Side-chain edits in a nanobody against a Streptobacillus felis protein

The target is the bacterial toxin 50 domain-containing protein of Streptobacillus felis.

Target sequence: MRELSKKEVKIKYSKNEFNKLQKLDNKTKIRKIESVDSLESAKKFFLERVRPETINKMENGAITGVGYNGETYTIRDYSKMGDQPVTIDINGNGFSNNKIKFIKK

Starting nanobody, numbered sequentially: QVQLQESGGGLVQAGGSLRLSCAASGYTIIIMDMGWYRQAPGKEREFVAAIEHNGRTKYADSVKGRFTISRDNAKNTVYLQMNSLKPEDTAVYYCAAQDLFDRKNPYWGQGTQVTVSS

The two are predicted to dock like this:
Amino acid sequence: MRELSKKEVKIKYSKNEFNKLQKLDNKTKIRKIESVDSLESAKKFFLERVRPETINKMENGAITGVGYNGETYTIRDYSKMGDQPVTIDINGNGFSNNKIKFIKK
Amino acid sequence: QVQLQESGGGLVQAGGSLRLSCAASGYTIIIMDMGWYRQAPGKEREFVAAIEHNGRTKYADSVKGRFTISRDNAKNTVYLQMNSLKPEDTAVYYCAAQDLFDRKNPYWGQGTQVTVSS
Repeated sequence: MRELSKKEVKIKYSKNEFNKLQKLDNKTKIRKIESVDSLESAKKFFLERVRPETINKMENGAITGVGYNGETYTIRDYSKMGDQPVTIDINGNGFSNNKIKFIKK
Repeated sequence: QVQLQESGGGLVQAGGSLRLSCAASGYTIIIMDMGWYRQAPGKEREFVAAIEHNGRTKYADSVKGRFTISRDNAKNTVYLQMNSLKPEDTAVYYCAAQDLFDRKNPYWGQGTQVTVSS
């Protein structure tokens, strides 16, 4: 998905919804989402779940946002990860360094 | 597929005011840094003003105190209020947008002419 709708989607994300994702390498805290365009999938996931006014770009290039239930999302600068998948880290509100890796099909 | 449409340009006498608008379609400006640039005939395009996704603003020295950039995320629109206009402000004004996640691919509008007569 190369663009977002003008209407914002606001998703209150929970540990229960995280646990429905397929595990990566049998690790309970690391899940995967597969798509044709992994960067756009990660951007969509992030933007749907974070309060826009909390979006911040850190000096190291990471982008952070706060979710509607208070959890913090961090999307790492994929340009510094080489061939590693785009990753969103989730912390707070029951999350403890949970990760979603966005895998290109 | 992001389209930027400028409006509000025209002919104005020195000392006058104009308000430029840049309406974005096909993409939300919430995660974009927005800006205005201008180009006079025979000159290179130059920076005028920018407003970040978080509302932080920056201005070229030549327009500080006279121009104000603002954004209305609900209307998906960015504005440039231009006061105390001078003949030197005569140029085509371009809206620009940069996605926070893709710093390589700025989007540009088609431009709007501002002409300041003495």

All structures and effects described here come from computation, and none from experiment.

1. The first mutant combines p.Gly26Asp in the binder's CDR1 with p.Arg103Ser in CDR3, and is superior to the starting design by the score. Arg103 lies near target Lys57, placing two positive charges together, and serine probably relieves that repulsion. Neither new residue makes a lasting contact, although binder Tyr27 now reaches target Met1. The two effects cannot be separated, and both edits pass into the parent, the design on which the next mutant is built.

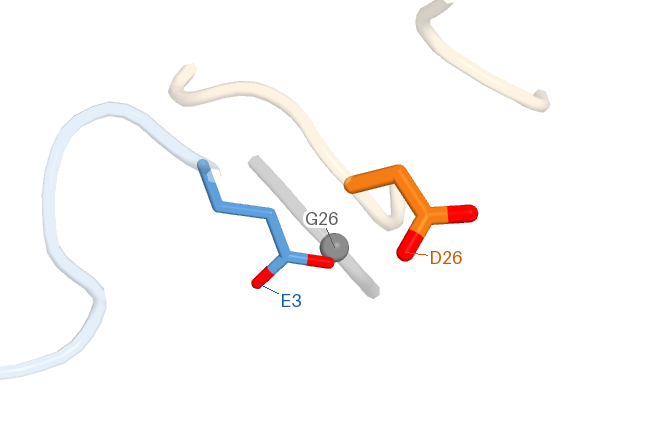
The p.Gly26Asp edit near target Glu3, with the old residue in gray, the new in orange and the target in blue. These views use one predicted model apiece and draw its polar contacts as dashes; the description keeps to bonds found in a majority of the models.

2. With p.Tyr27Ser and p.Ile30Ala, both in CDR1, predicted binding is reduced. In the parent, Tyr27 rests against target Met1 and hydrogen bonds to Lys43, while Ile30 covers target Pro52. The mutant cannot be placed reliably on the target, so its contacts are unknown. Both replacements are much smaller and presumably cannot reach these partners. The parent stays.

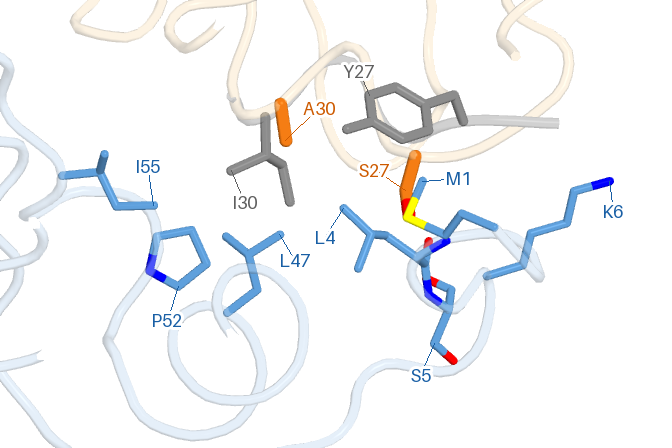
The p.Tyr27Ser and p.Ile30Ala edits, overlaid on the parent's pose, with target Met1, Leu47 and Pro52.

3. The CDR3 pair p.Asp99Pro and p.Phe101Asp is computed to be strongly unfavorable. The parent's Asp99 forms a salt bridge with Lys43 on a target helix, and Phe101 lies against target Lys43, Ile63 and Ile75. No dependable pose emerges for the mutant. Proline cannot form the salt bridge, and aspartate would be costly to bury among isoleucines, so either edit could be responsible. Neither is kept.

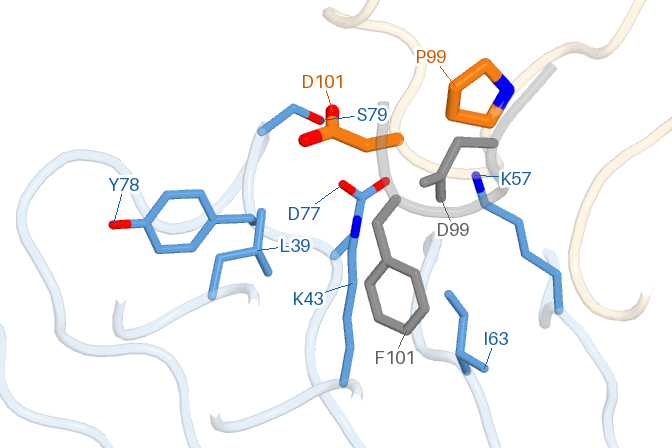
The p.Asp99Pro and p.Phe101Asp edits, overlaid on the parent's pose, with target Lys43, Ile63 and Tyr78.

4. A mutant bearing p.Tyr27Thr in CDR1 and p.Leu100Gly in CDR3 is inferior by the score. Leu100 ordinarily touches Ile63 on a target strand and hydrogen bonds through its backbone to target Lys57. Glycine removes that nonpolar side chain and may loosen the loop, while threonine again shortens position 27. The mutant's placement is uncertain, so these remain inferences, and the parent is retained.

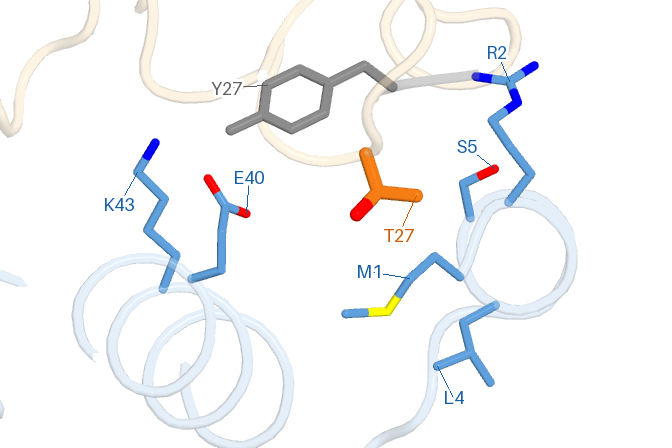
The p.Tyr27Thr edit with target Met1, Glu40 and Lys43.

5. Next come p.Ile31Phe in CDR1 and p.Asp99Phe in CDR3, and predicted binding is greatly reduced. Ile31 meets helical Leu47 of the target in the parent, and a phenyl ring may be too bulky there. The second edit again removes the charge that pairs with target Lys43. No reliable pose is available to distinguish these explanations, and both edits are dropped.

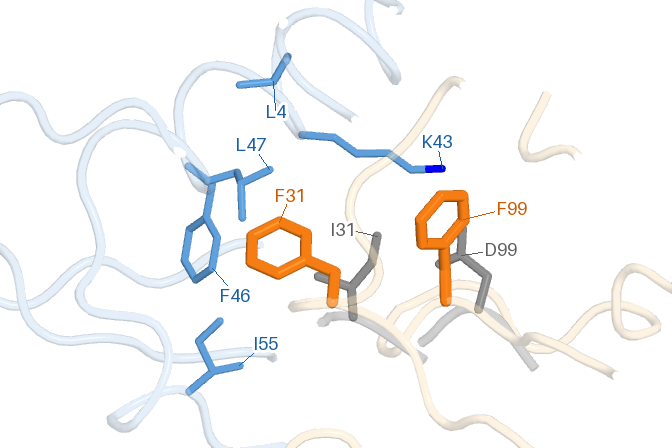
The p.Ile31Phe and p.Asp99Phe edits with target Lys43, Phe46 and Leu47.

6. Combining p.His53Tyr in CDR2 with p.Leu100Ile in CDR3 is computed to be favorable. His53 contacts only target Ile55, including a hydrogen bond to its backbone. Tyrosine extends along Ile55, Asn56 and Lys57, and bonds to the Lys57 backbone instead. Ile100 preserves the leucine's contacts, while binder Phe101 gains target Phe46 and binder Ser103 bonds to target Ser79. The wider coverage by tyrosine is a plausible cause, though it is not tested alone. This mutant becomes the parent.

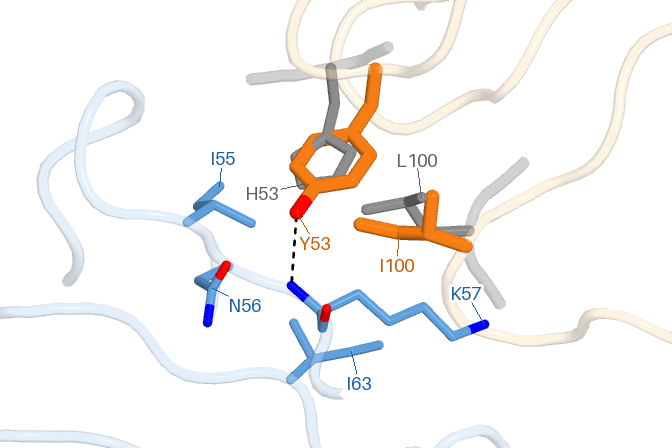
The p.His53Tyr and p.Leu100Ile edits with target Ile55, Asn56, Lys57 and Ile63.

7. After p.Thr28Ser in CDR1 and p.Asp102Gly in CDR3, predicted binding is essentially unchanged. Position 28 has no persistent contact in either form. Glycine removes a negative charge close to target Asp77, which should help, but the pose shifts and binder Ser103 loses its bond to target Ser79. Gain and loss may cancel, and the parent stands.

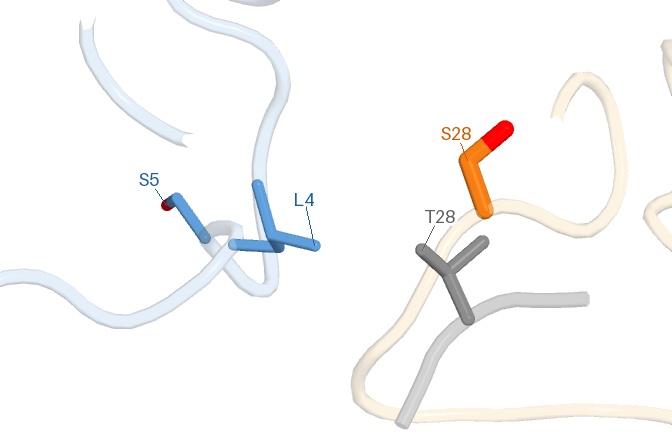
The p.Thr28Ser edit with target Leu4 and Ser5.

8. Two charges enter through p.Tyr27Lys in CDR1 and p.Ser103Asp in CDR3, leaving the mutant about level with the parent by the score. In a shifted pose, Lys27 pairs with target Glu40 but sits near the positive Lys43, to which tyrosine hydrogen bonds. Asp103 trades serine's bonds to target Asp77 and Ser79 for a salt bridge with Lys80. New salt bridges need not pay when they displace other polar contacts. Neither edit is adopted.

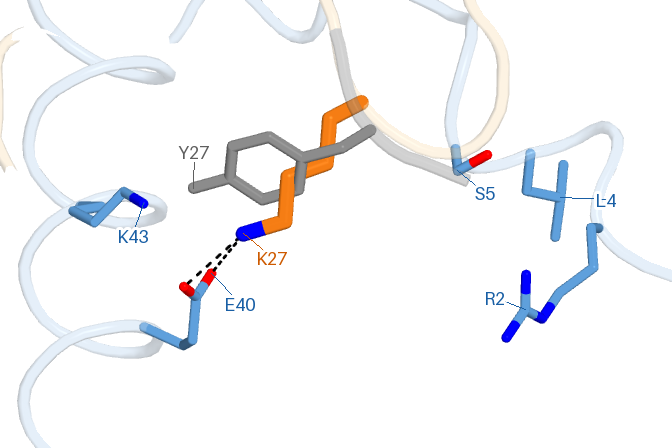
The p.Tyr27Lys edit with target Glu40 and Lys43.

9. The CDR3 edits p.Asp99Trp and p.Ser103His give a mutant that is far inferior by the score, and they are discarded. Its pose is unresolved. Tryptophan cannot replace the salt bridge to target Lys43, and histidine may not fit where serine bonds to Asp77 and Ser79. Three different replacements of Asp99 now accompany large losses, which implicates this residue, although each comes with a second edit.

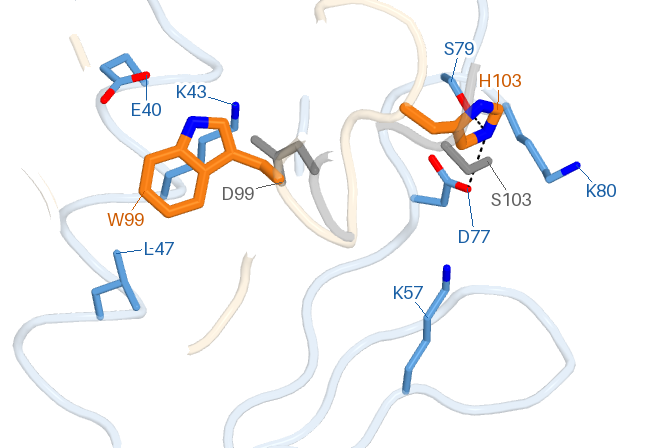
The p.Asp99Trp and p.Ser103His edits with target Lys43, Asp77 and Ser79.

10. For p.Tyr53Phe in CDR2 with p.Ser103Asn in CDR3, the computed effect is roughly neutral. Phenylalanine still covers target Ile55, Asn56 and Lys57 but cannot hydrogen bond, suggesting that the ring matters more than the hydroxyl. Asn103 gives up serine's bonds and only grazes target Lys57. A new bond from the backbone of binder Tyr27 to target Ser5 may offer some compensation. The parent is kept.

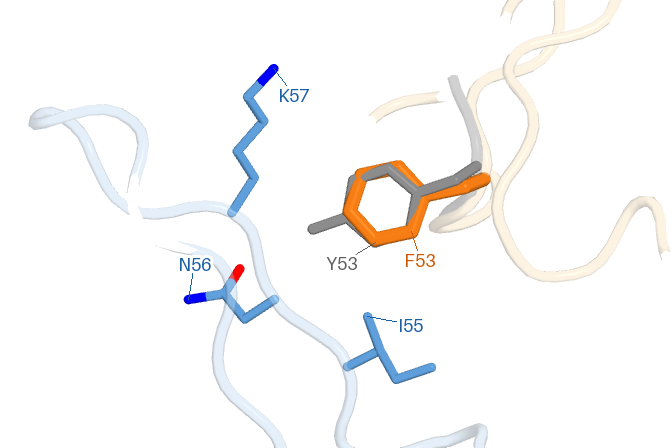
The p.Tyr53Phe edit with target Ile55, Asn56 and Lys57.

11. Predicted binding is about the same when p.Asp102Gly and p.Ser103Gly are made together in CDR3. Neither glycine holds a contact, so both the like-charge approach to target Asp77 and the hydrogen bonds to Asp77 and Ser79 disappear. Either these effects offset each other or both side chains contribute little. The edits are not carried forward.

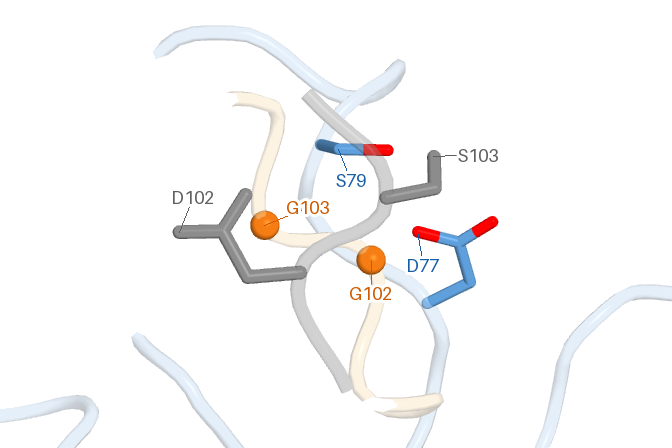
The p.Asp102Gly and p.Ser103Gly edits, with the parent overlaid on the mutant's pose, beside target Asp77 and Ser79.

12. Pairing p.Tyr53Gly in CDR2 with p.Asp102Met in CDR3 is computed to be highly unfavorable, and the parent remains. The mutant has no trustworthy pose. Since position 102 tolerates glycine, losing the ring that covers target Ile55 through Lys57 is the likelier cause. A poor fit of methionine near target Asp77 cannot be excluded.

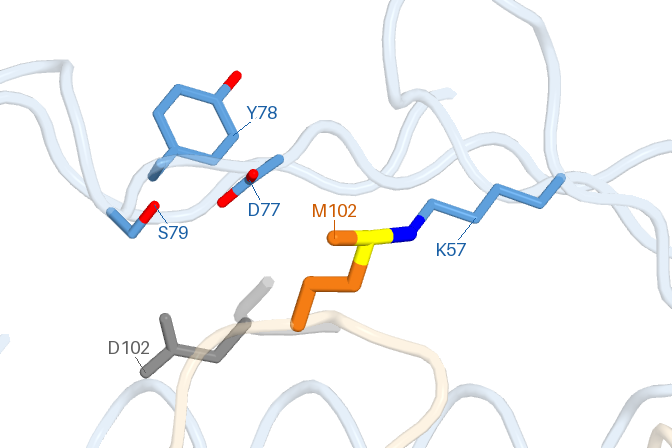
The p.Asp102Met edit with target Asp77, Tyr78 and Ser79.

13. The mutant with p.Thr28Val in CDR1 and p.Ser103Thr in CDR3 is comparable to the parent by the score. Valine picks up a contact with target Ser5, whereas Thr103 loses serine's hydrogen bonds and merely brushes target Lys57. Position 103 again seems able to do without those bonds. Neither edit is retained.

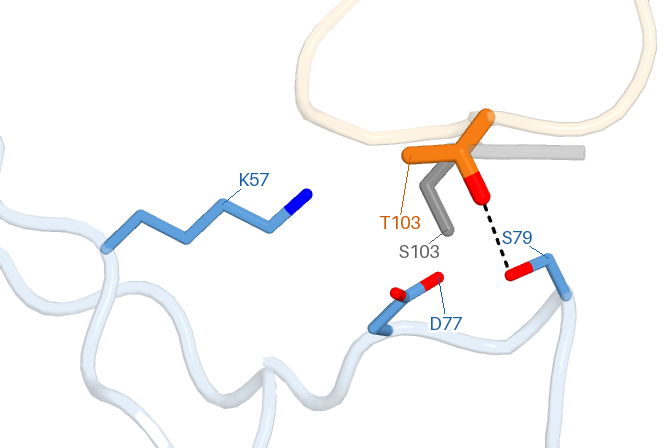
The p.Ser103Thr edit with target Lys57, Asp77 and Ser79.

14. With p.Tyr27Trp and p.Thr28Asp in CDR1, predicted binding is largely unchanged, and the parent stays. Tryptophan leaves target Lys43 to lie against Glu40 and hydrogen bond to it, while Asp28 scarcely reaches target Ser5. The pose moves, costing binder Ser103 its bond to target Ser79. Position 27 thus accepts lysine and tryptophan, whereas both mutants with short residues there lose ground, so reach may be what counts.

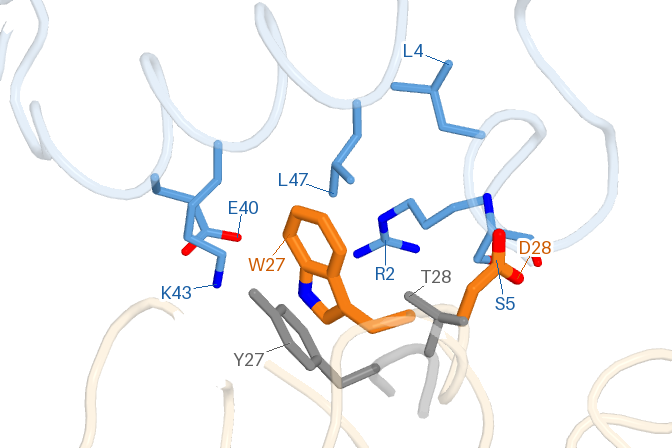
The p.Tyr27Trp and p.Thr28Asp edits with target Ser5, Glu40 and Lys43.

15. The reversion p.Asp26Gly in CDR1, together with p.Phe101Ile in CDR3, is far superior by the score. Position 26 has no stable contact either way. Ile101 keeps target Lys43 and Ile75 and the backbone-to-backbone bond with Tyr78, but loses Phe46 and Ile63. Binder Asp102 now meets target Leu39, and binder Ile100 rests against target Lys57 instead of bonding to it. These contacts do not readily explain so large a gain. Isoleucine may seat CDR3 better, or glycine may relax CDR1. Both edits enter the parent.

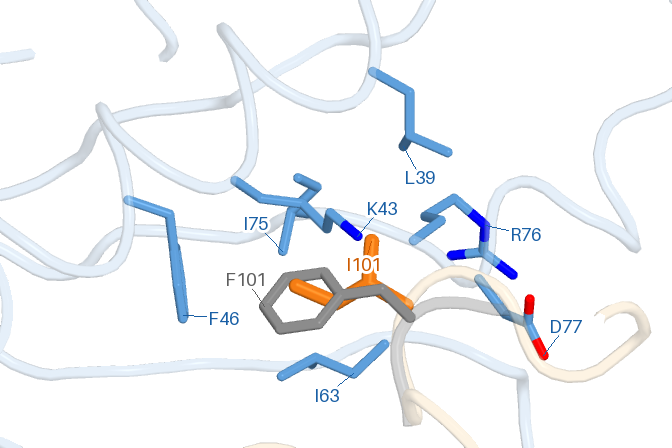
The p.Phe101Ile edit with target Lys43, Phe46, Ile63 and Ile75.

16. Two conservative CDR1 edits, p.Thr28Ser and p.Ile30Val, are computed to be unfavorable. Serine loses threonine's marginal contact with target Leu47, and valine still touches target Pro52, though with one carbon fewer. Because p.Thr28Ser appears harmless in mutant 7, on an earlier parent, thinner coverage of Pro52 is the more likely cause. That would also fit the alanine in mutant 2. The parent is unchanged.

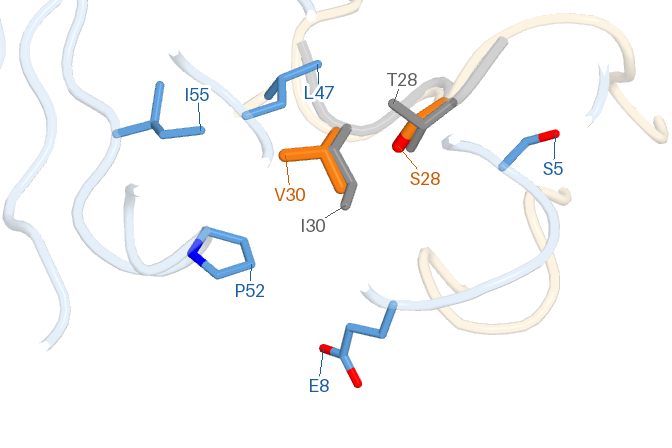
The p.Thr28Ser and p.Ile30Val edits with target Leu47 and Pro52.

17. With p.Ile31Val and p.Asp33Asn in CDR1 and p.Pro106Gln in CDR3, predicted binding is improved. Val31 touches target Ile55 as well as Leu47, so a smaller residue may settle more closely here. Asn33 loses aspartate's faint contact with target Lys57, and position 106 makes no steady contact before or after. In CDR3, Ile100 regains its backbone bond to target Lys57, Ile101 reaches target Ile63, and Asp102 meets target Tyr78. No single edit can be credited, and all three are kept.

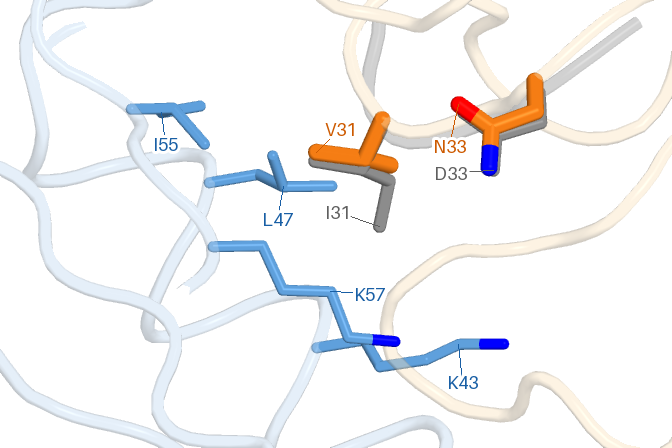
The p.Ile31Val and p.Asp33Asn edits with target Leu47, Ile55 and Lys57.

Mutant 17 is the best design overall, far superior to the start by the score and with a confidently modelled interface. It carries p.Ile31Val, p.Asp33Asn, p.His53Tyr, p.Leu100Ile, p.Phe101Ile, p.Arg103Ser and p.Pro106Gln.

Final sequence: QVQLQESGGGLVQAGGSLRLSCAASGYTIIVMNMGWYRQAPGKEREFVAAIEYNGRTKYADSVKGRFTISRDNAKNTVYLQMNSLKPEDTAVYYCAAQDIIDSKNQYWGQGTQVTVSS

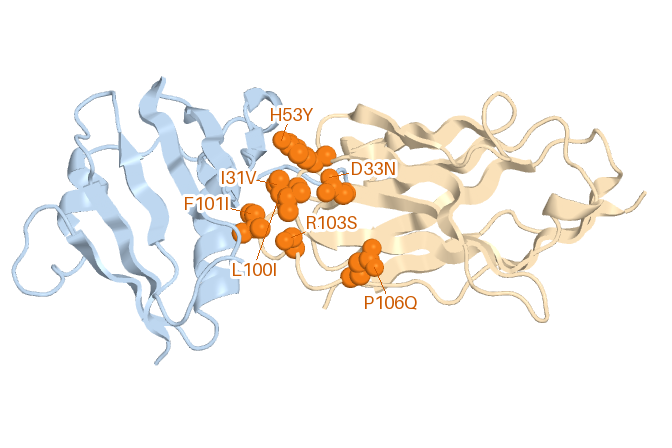
The whole final complex, with the target in pale blue, the binder in pale orange and side chains that differ from the start as orange spheres.

For this target, the predictions favor a CDR3 with aspartate at 99 to pair with target Lys43, followed by isoleucines at 100 and 101. These cover target Lys43, Lys57, Ile63 and Ile75, while their backbones bond to Lys57 and Tyr78. In CDR2, they favor tyrosine or phenylalanine at 53, lying along target Ile55 through Lys57. In CDR1, they favor a long side chain at 27 near target Lys43, isoleucine at 30 against Pro52, and a compact nonpolar residue such as valine at 31 against Leu47.

Binder positions 28, 102 and 103 are more permissive, although arginine at 103, near target Lys57, seems best avoided. The predictions also argue against replacing Asp99, shortening 27 or 30, placing glycine at 53 or 100, putting a bulky ring at 31, or introducing aspartate at 101. Each of these preferences is inferred from edits made in combination.